# Study Guide: Binder Mutations Against a Pentapeptide Repeat-Containing Protein

The target is a pentapeptide repeat-containing protein from 16SrIII; the sequence shown may be one domain of it.

Target sequence: ELKDEGFTARELRDAGYKIEELKNVGYTARELKDAVFSYKDLRFVGYTDKELKDAGVTAREIYKYLPYTYKINDLRAIGYTVKEFKDDGFTSTELKDAGFIAKELKAAGYTLKELKDAGFTSKELKDAGFTAKELKDAGFNI

The binder is a minibinder of 63 residues built mainly from two helices, called helix 1 and helix 2 below.

Starting design: SSAEKRRRLAELYRQLFRLYEQLEILEETGGDPEEFKRLAKEYKRIFKESQKVERELEEEAKQ

Structure prediction before any mutation:
Amino acid sequence: ELKDEGFTARELRDAGYKIEELKNVGYTARELKDAVFSYKDLRFVGYTDKELKDAGVTAREIYKYLPYTYKINDLRAIGYTVKEFKDDGFTSTELKDAGFIAKELKAAGYTLKELKDAGFTSKELKDAGFTAKELKDAGFNI
Amino acid sequence: SSAEKRRRLAELYRQLFRLYEQLEILEETGGDPEEFKRLAKEYKRIFKESQKVERELEEEAKQ
């Protein structure tokens, strides 16, 4: 088998082998993702959402191919974390609109300025653990 | 079987991508709103079915 001879999935893809052939000989979802097969390609051979997440498919990548199909909470149900959403470029506004609370966003590393700009109230930010001094310095009126 | 469910999942996503492309074309061209509504309803149905198959495969993996 060509896999047993040490060819990468990328080398076989470049040689013209199809994703179905590579999956059938035992290349993993991660190896196929690393071979630059698209999210669409991977879906067409029957990988699950969870397998694709574990293979390195990002939440933003899913949104790119099927926008408005998955809501942010659907992606959360797959197992994407708030930190992964942040690393993937989701804004605090997008997450607030999806129902995430200030405490979760703070814990993932969103700044007080980002949370203020997303529209969290001073009460919500106090409940998330920001001090009165921090809120004053960010421009909240008491 | 797991293999059958995976083939079903793949087919459902082929349909989703096909329907998404059709919906995009109708939206861009200002096509028939009744056709858009019909395709959007079918799109939502197919997505719900795909999520059911996802959960079934997930449950089998726990066993």

Every structure and every verdict on binding here is a computed prediction drawn from a modelled interface, not a measurement.

In the starting model, the binder lies across target helices and the loops at G46–T48 and L66–Y70. On helix 1, binder F17 is the most buried-looking contact, packing on target Y39, K40, F44, Y65 and L66. Nearby, binder Y13 hydrogen-bonds to target R43 and Y70, and binder Y20 packs on target P67. Binder R6 forms a salt bridge with target E51 and a hydrogen bond to the backbone of target G46. On helix 2, binder Y43 and F47 meet target T69, E54 pairs with target R43, and L57 packs on target T48.

Each step below changes the parent, meaning the best design so far. A mutation is carried forward only if the new design comes out ahead. Try to guess each result before reading it.

1. What happens when helix 1 takes Y20→M and helix 2 takes L57→R in the starting design?
Result: The double mutant is predicted to bind far worse, so the starting design remains the parent. Before the change, Y20 packs on target P67 and L57 on target T48. Afterwards the model offers no trustworthy placement for either new side chain. Placing a charged arginine where a greasy leucine sat may be costly, but the pair alone cannot show which mutation does the harm.

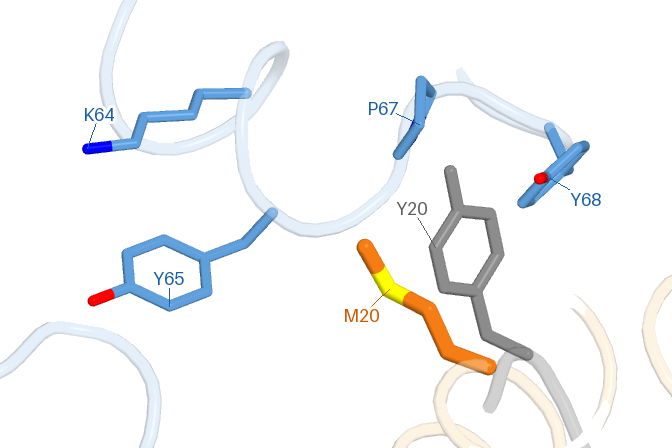
Close-up of Y20→M with target K64, Y65, P67 and Y68; the old side chain is gray, the new one orange and the target's residues blue. Throughout, dashed lines are the polar contacts of just the one model drawn; a bond that most other predictions lack is treated as absent in the text.

2. What does Y20→N on helix 1 do by itself?
Result: It comes out ahead in the prediction and becomes the new parent. The tyrosine packs only on target P67. The asparagine packs on target L66 and Y68, and hydrogen-bonds to T69 and to the backbone of Y68 and T69. Binder L16 also gains packing on target T69, while binder Y43 gives up its hydrogen bond there. A small, polar side chain probably suits this loop because it can hydrogen-bond to it.

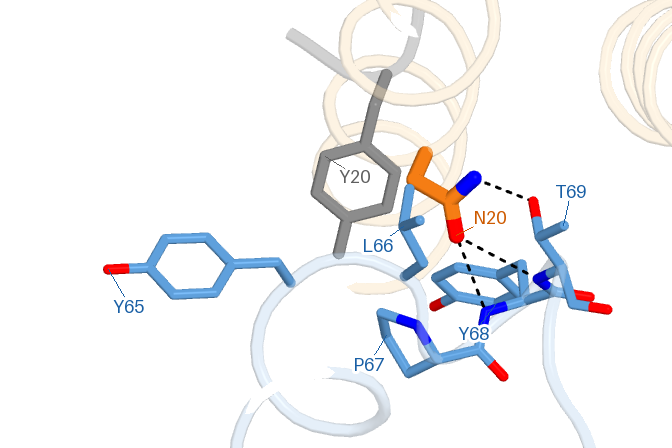
Close-up of Y20→N with target Y65, L66, P67, Y68 and T69.

3. With N20 in place, what does L57→N do on helix 2?
Result: The modelled interaction gets weaker, and the parent stays. L57 packs on target T48, whereas N57 holds no lasting contact with the target. Neighbours shift too: binder L9 also loses T48, and A10 trades target F44 for V45. The likely reason is that a polar amide replaces a nonpolar side chain in a packing role.

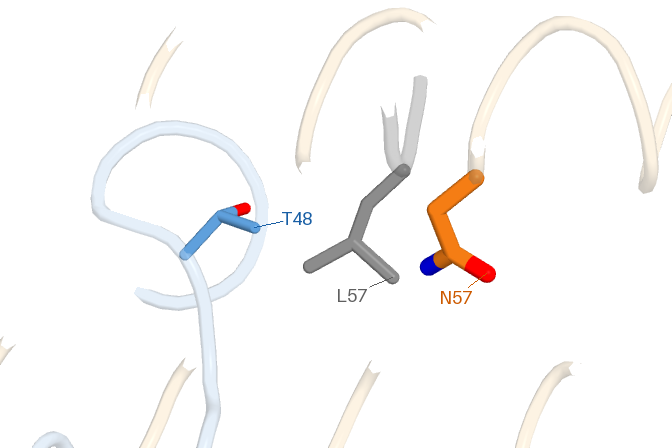
Close-up of L57→N with target T48.

4. How does L23→M on helix 1 compare with the parent?
Result: There is next to no difference in predicted binding, so the parent is kept. Leucine and methionine both pack on target Y68. They are similar in size and both nonpolar, which probably explains the even result. Binder R6 does end up near target K23, a like charge, without a visible penalty.

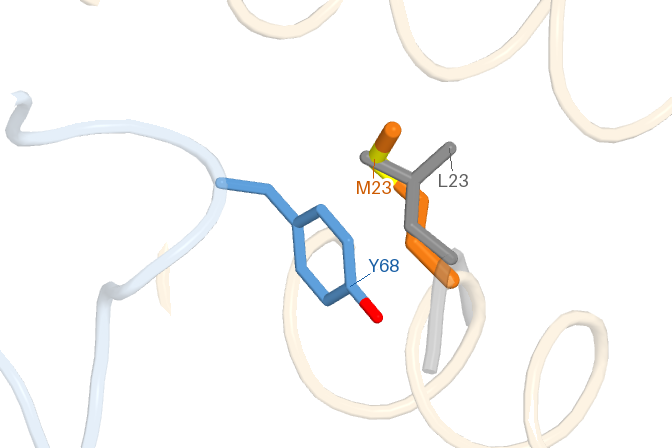
Close-up of L23→M with target Y68.

5. What if L23→M is joined by E27→D, also on helix 1?
Result: Again the prediction is about level, and the parent is retained. M23 packs on target Y68 as L23 does. D27 keeps both the packing on Y68 and the hydrogen bond to it that E27 has. Aspartate is shorter but carries the same charge, so the swap is presumably mild.

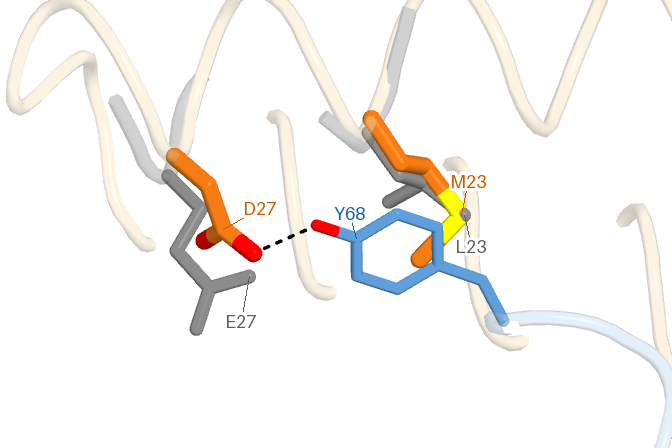
Close-up of E27→D and L23→M with target Y68.

6. What does N20→D do, changing the side chain by little more than its charge?
Result: It falls far behind in the prediction, and N20 stays. The listed contacts do not explain this: D20 still packs on target L66 and Y68 and still hydrogen-bonds to T69 and the backbone of Y68 and T69. The added negative charge is the obvious suspect, but that is an inference.

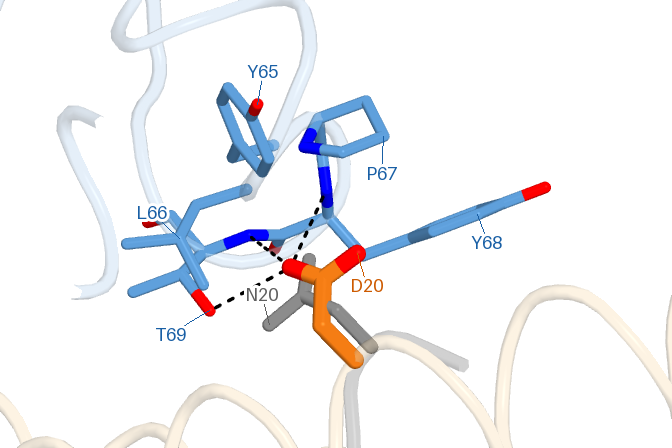
Close-up of N20→D with target Y65, L66, P67, Y68 and T69.

7. What happens with R14→I/L23→D/E27→A, all on helix 1?
Result: The triple mutant is predicted to bind much worse, leaving the parent unchanged. In the parent, R14 packs on target F44, while L23 and E27 both meet target Y68, E27 with a hydrogen bond. None of the replacements has a placement the model can vouch for. A charged aspartate in place of L23 may hurt, yet the three effects cannot be separated.

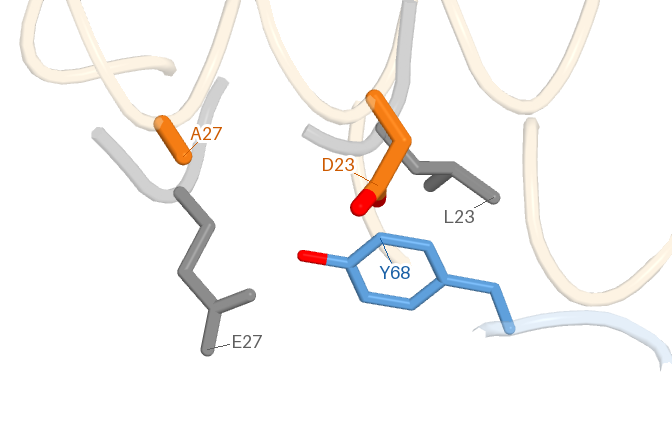
Close-up of L23→D and E27→A with target Y68, the variant laid onto the earlier design's pose.

8. What about L23→I, a swap between two nonpolar side chains of equal size?
Result: It comes out behind, and L23 is kept. I23 still packs on target Y68, but binder F36 on helix 2 loses its own packing there. Isoleucine carries its branch closer to the backbone, and that difference in shape may be what disturbs the neighbour.

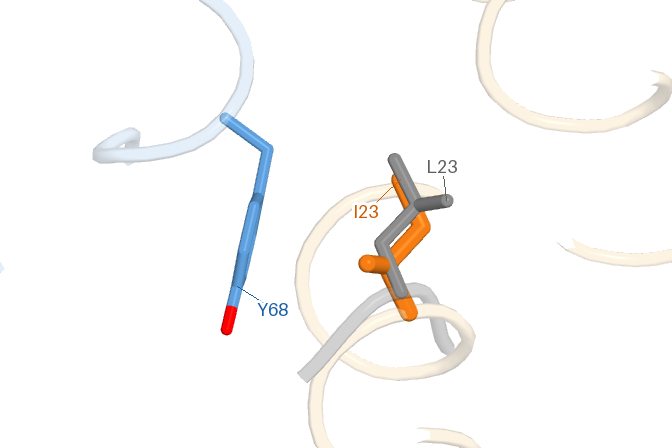
Close-up of L23→I with target Y68.

9. What does N20→L do?
Result: Predicted binding is worse, and the parent stands. The hydrogen bonds from N20 to target T69 and the backbone of Y68 and T69 disappear, and L20 makes only faint contact with target Y65, L66 and P67. Binder L16 loses target T69 as well, though Y43 gains a hydrogen bond to it. Leucine's side chain cannot hydrogen-bond, which probably accounts for much of the loss.

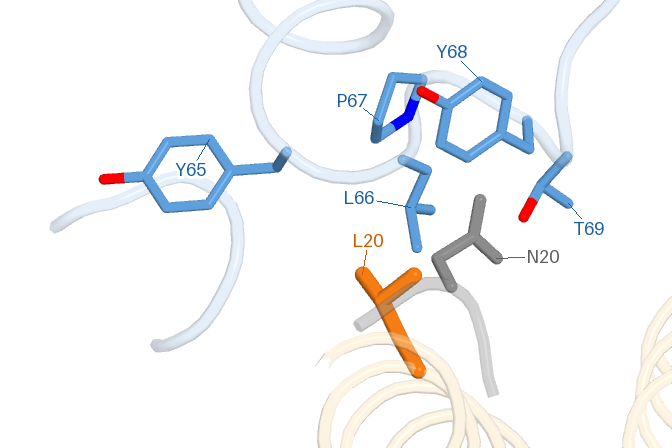
Close-up of N20→L with target Y65, L66, P67, Y68 and T69.

10. What follows from Y13→W/N20→L on helix 1 with L57→R on helix 2?
Result: The modelled interaction gets much weaker, so nothing is carried forward. W13 keeps packing on target R43 but loses L66, Y70 and the hydrogen bonds of Y13. L20 packs only on target Y65. R57 actually keeps target T48 and adds a salt bridge with target E51, which does not rescue the design. N20→L is already unfavourable alone; the shares of the other two remain open.

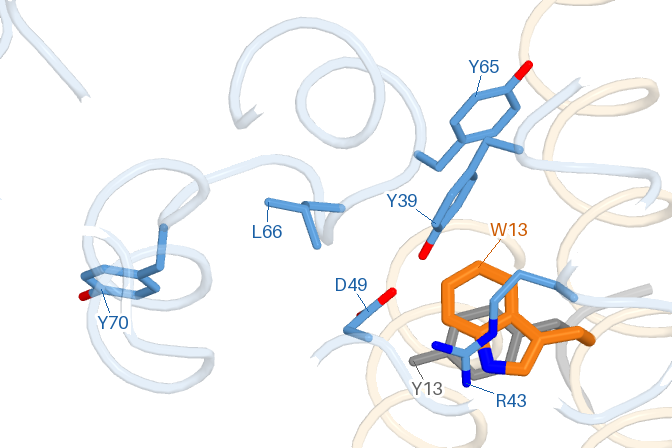
Close-up of Y13→W with target Y39, R43, D49, Y65, L66 and Y70.

11. How does R6→T/L16→R on helix 1 fare together with Y43→W on helix 2?
Result: It lands far behind the parent, which is retained. The parent's R6 bridges to target E51 and bonds to the backbone of G46; L16 packs on target T69; Y43 packs on target Y68 and T69 and hydrogen-bonds to the backbone of Y68. The model places none of the new side chains convincingly. Threonine has no charge with which to replace the salt bridge, but blame cannot be divided among the three.

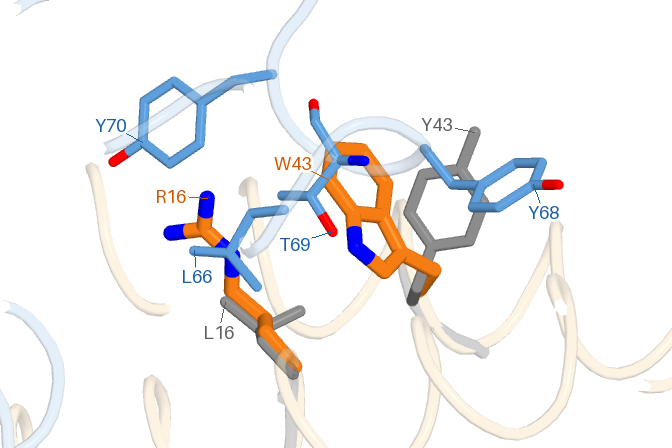
Close-up of Y43→W and L16→R with target L66, Y68, T69 and Y70, the variant laid onto the earlier design's pose.

12. What do A10→V/F17→L/N20→H do together on helix 1?
Result: Predicted binding is far worse, and the parent remains. V10 packs on target F44 just as A10 does. L17 keeps only target K40 and F44 from the broad set F17 touches, and H20 packs on target P67 with none of N20's hydrogen bonds. Lost contact at both 17 and 20 fits the drop, though this trio cannot rank them.

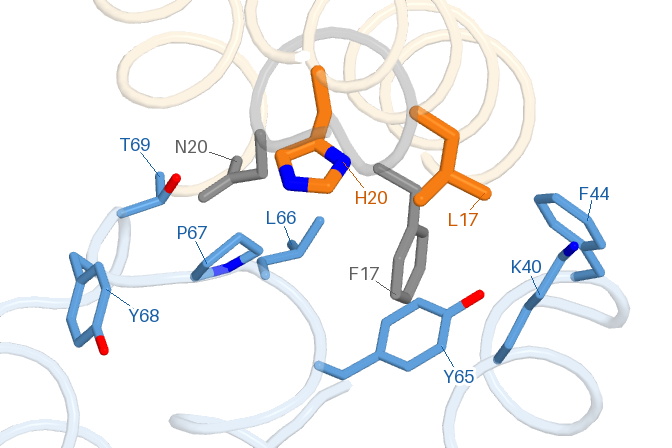
Close-up of F17→L and N20→H with target K40, F44, Y65, L66, P67, Y68 and T69.

13. What does F17→L do alone?
Result: This single mutation is enough to put the design far behind, so F17 stays. Packing on target Y39, R43, Y65 and L66 goes, leaving K40 and F44. Binder Y13 moves onto target Y39, K40 and F44 but loses its hydrogen bonds to R43 and Y70. Leucine is smaller and lacks an aromatic ring, so it probably cannot cover the same surface.

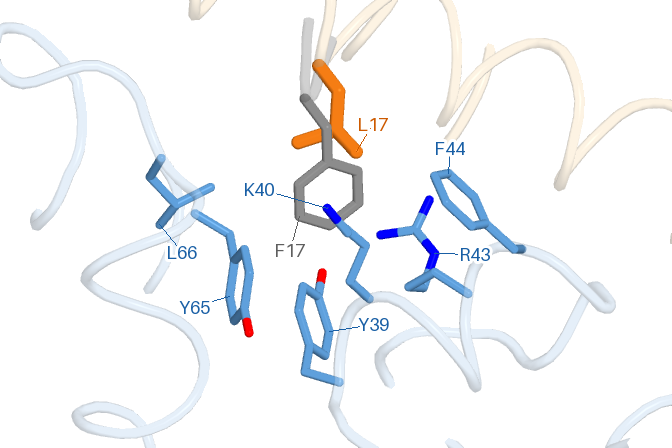
Close-up of F17→L with target Y39, K40, R43, F44, Y65 and L66.

14. What is the effect of Y13→K/E27→G on helix 1?
Result: The pair is predicted to bind far worse, and the parent is unchanged. Y13 hydrogen-bonds to target R43 and Y70 and packs on both and on L66; E27 packs on and hydrogen-bonds to target Y68. Neither replacement is placed reliably. A positive lysine near target R43 could be repelled, but the contribution of glycine at 27 is not separated.

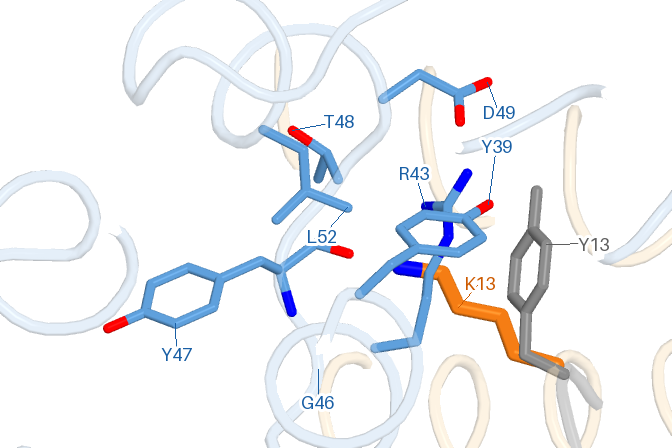
Close-up of Y13→K with target Y39, R43, G46, Y47, T48, D49 and L52, the variant laid onto the earlier design's pose.

15. What happens when F17→Y on helix 1 is paired with F36→G on helix 2?
Result: The design drops far behind in the prediction, and both phenylalanines are kept. Y17 packs on target K40, F44 and L66 but no longer on Y39, R43 or Y65. G36 has no lasting contact where F36 packs on target Y68. Glycine has no side chain to pack with, a probable part of the loss; the cost of the tyrosine alone is unknown.

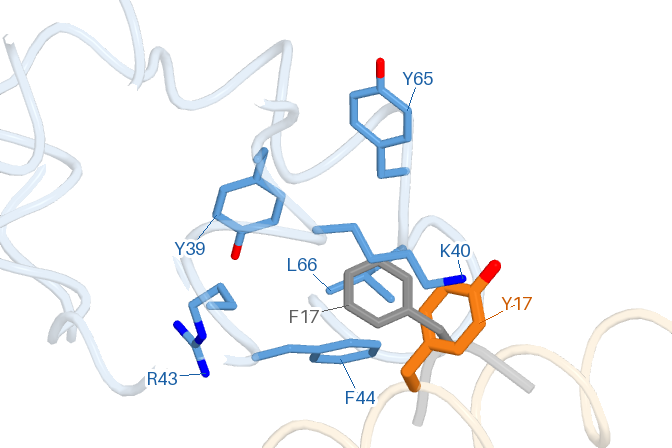
Close-up of F17→Y with target Y39, K40, R43, F44, Y65 and L66.

16. What does R6→A do near the start of helix 1?
Result: It is predicted to bind worse, so R6 is retained. A6 still packs on target G46, but the hydrogen bond to that residue's backbone and the salt bridge with target E51 are gone. Losing a pairing of opposite charges is the likely cause.

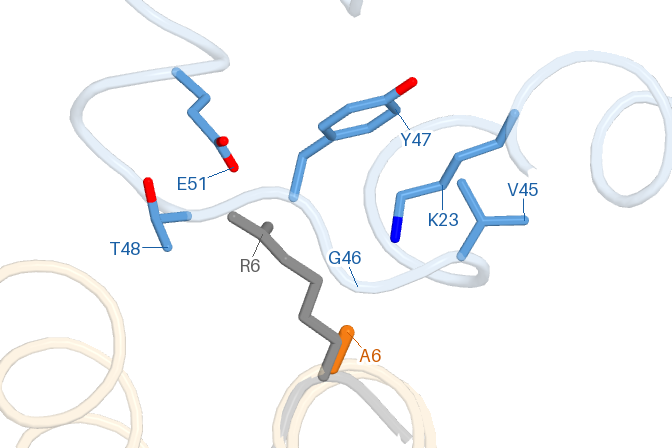
Close-up of R6→A with target K23, V45, G46, Y47, T48 and E51.

17. How does the triple Y13→F/N20→Y/L23→M on helix 1 compare?
Result: It comes out behind, and the parent holds. F13 still packs on target R43 and L66 but loses Y70 and both hydrogen bonds. Y20 packs on target P67 and Y68 without N20's hydrogen bonds, and M23 loses steady contact. L23→M is neutral alone, so the lost polar contacts at 13 and 20 are the likelier cause, in unknown proportion.

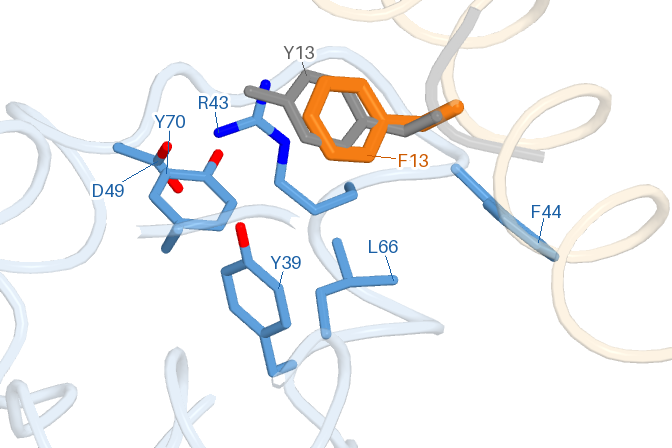
Close-up of Y13→F with target Y39, R43, F44, D49, L66 and Y70.

18. What do E4→A on helix 1 and E54→D on helix 2 do together?
Result: The pair is predicted to bind better and becomes the new parent. Position 4 has no steady target contact before or after. D54 loses the salt bridge with target R43 but keeps its packing on target T48 and D49 and the hydrogen bond to the backbone of D49. Binder E58 gains packing on, and a hydrogen bond to, target T48. These contacts do not clearly explain the gain, nor show which mutation earns it.

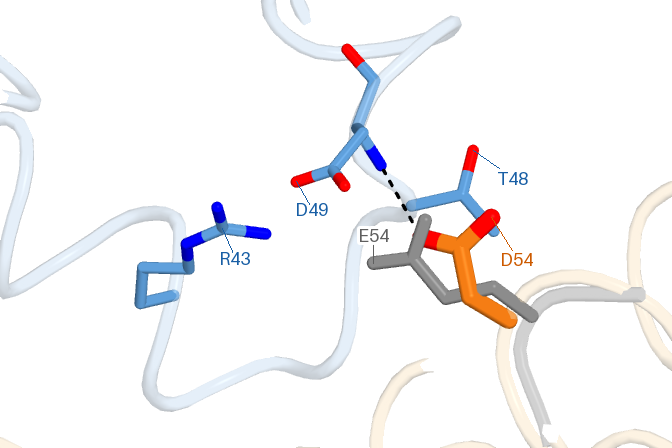
Close-up of E54→D with target R43, T48 and D49.

19. What does Y13→M/E27→Q on helix 1 with Y43→V on helix 2 do?
Result: The modelled interaction gets stronger, and the triple mutant becomes the parent. M13 loses the hydrogen bond to target Y70 but packs on target R43 and F44. Q27 only grazes target Y68, while neighbouring E24 now packs there. V43 keeps target T69 but loses Y68. Binder D54 regains a salt bridge with target R43, an attraction of opposite charges that may help offset the losses. No single mutation can claim the gain.

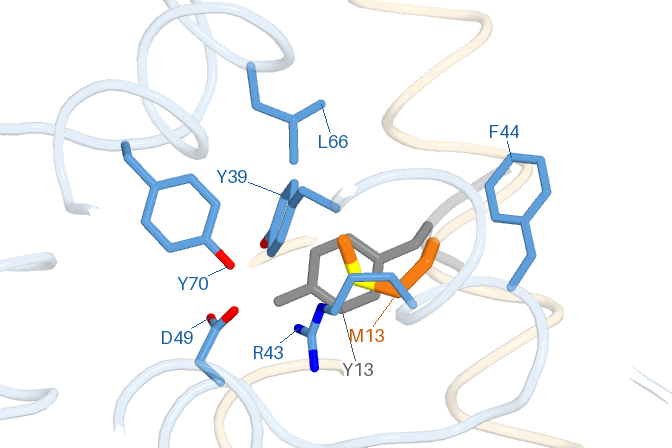
Close-up of Y13→M with target Y39, R43, F44, D49, L66 and Y70.

The last parent is the best design overall, and it is predicted to bind far better than the starting design. It carries E4→A, Y13→M, Y20→N, E27→Q, Y43→V and E54→D.

Final design: SSAAKRRRLAELMRQLFRLNEQLEILQETGGDPEEFKRLAKEVKRIFKESQKVDRELEEEAKQ

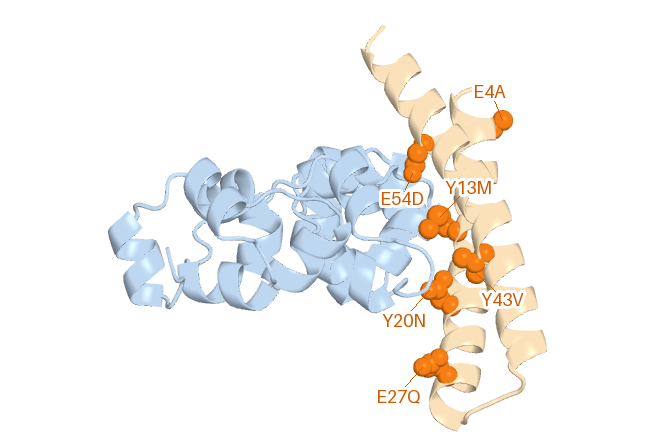
The whole final complex, with the target pale blue, the binder pale orange and the side chains that differ from the start as orange spheres.

## What this target wants from a binder

The predictions favor a nonpolar core on helix 1 with selected polar contacts around it. Position 17 wants phenylalanine: leucine alone is far worse, and tyrosine appears only in a failing pair. Position 20 wants asparagine, small, polar and neutral. Aspartate and leucine both lose there as single changes, and histidine and tyrosine fare no better in combinations.

Position 6 favors arginine, which reaches target E51 and G46. Position 23 accepts leucine or methionine against target Y68, but not isoleucine. On helix 2, position 57 favors leucine against target T48; asparagine is worse alone, and arginine appears only in designs that fall far behind.

Other lessons are less certain. Methionine at 13, glutamine at 27 and valine at 43 arrive together in a better design, so their separate values are unknown. The same holds for aspartate at 54, which comes with alanine at 4. F36 packs on target Y68, but its removal is tested only alongside a change at 17.

What the predictions advise against is a negative charge at 20, a smaller side chain at 17, and the loss of arginine at 6 or of a nonpolar side chain at 57. They also warn that keeping the same contacts does not guarantee the same result, as N20→D shows.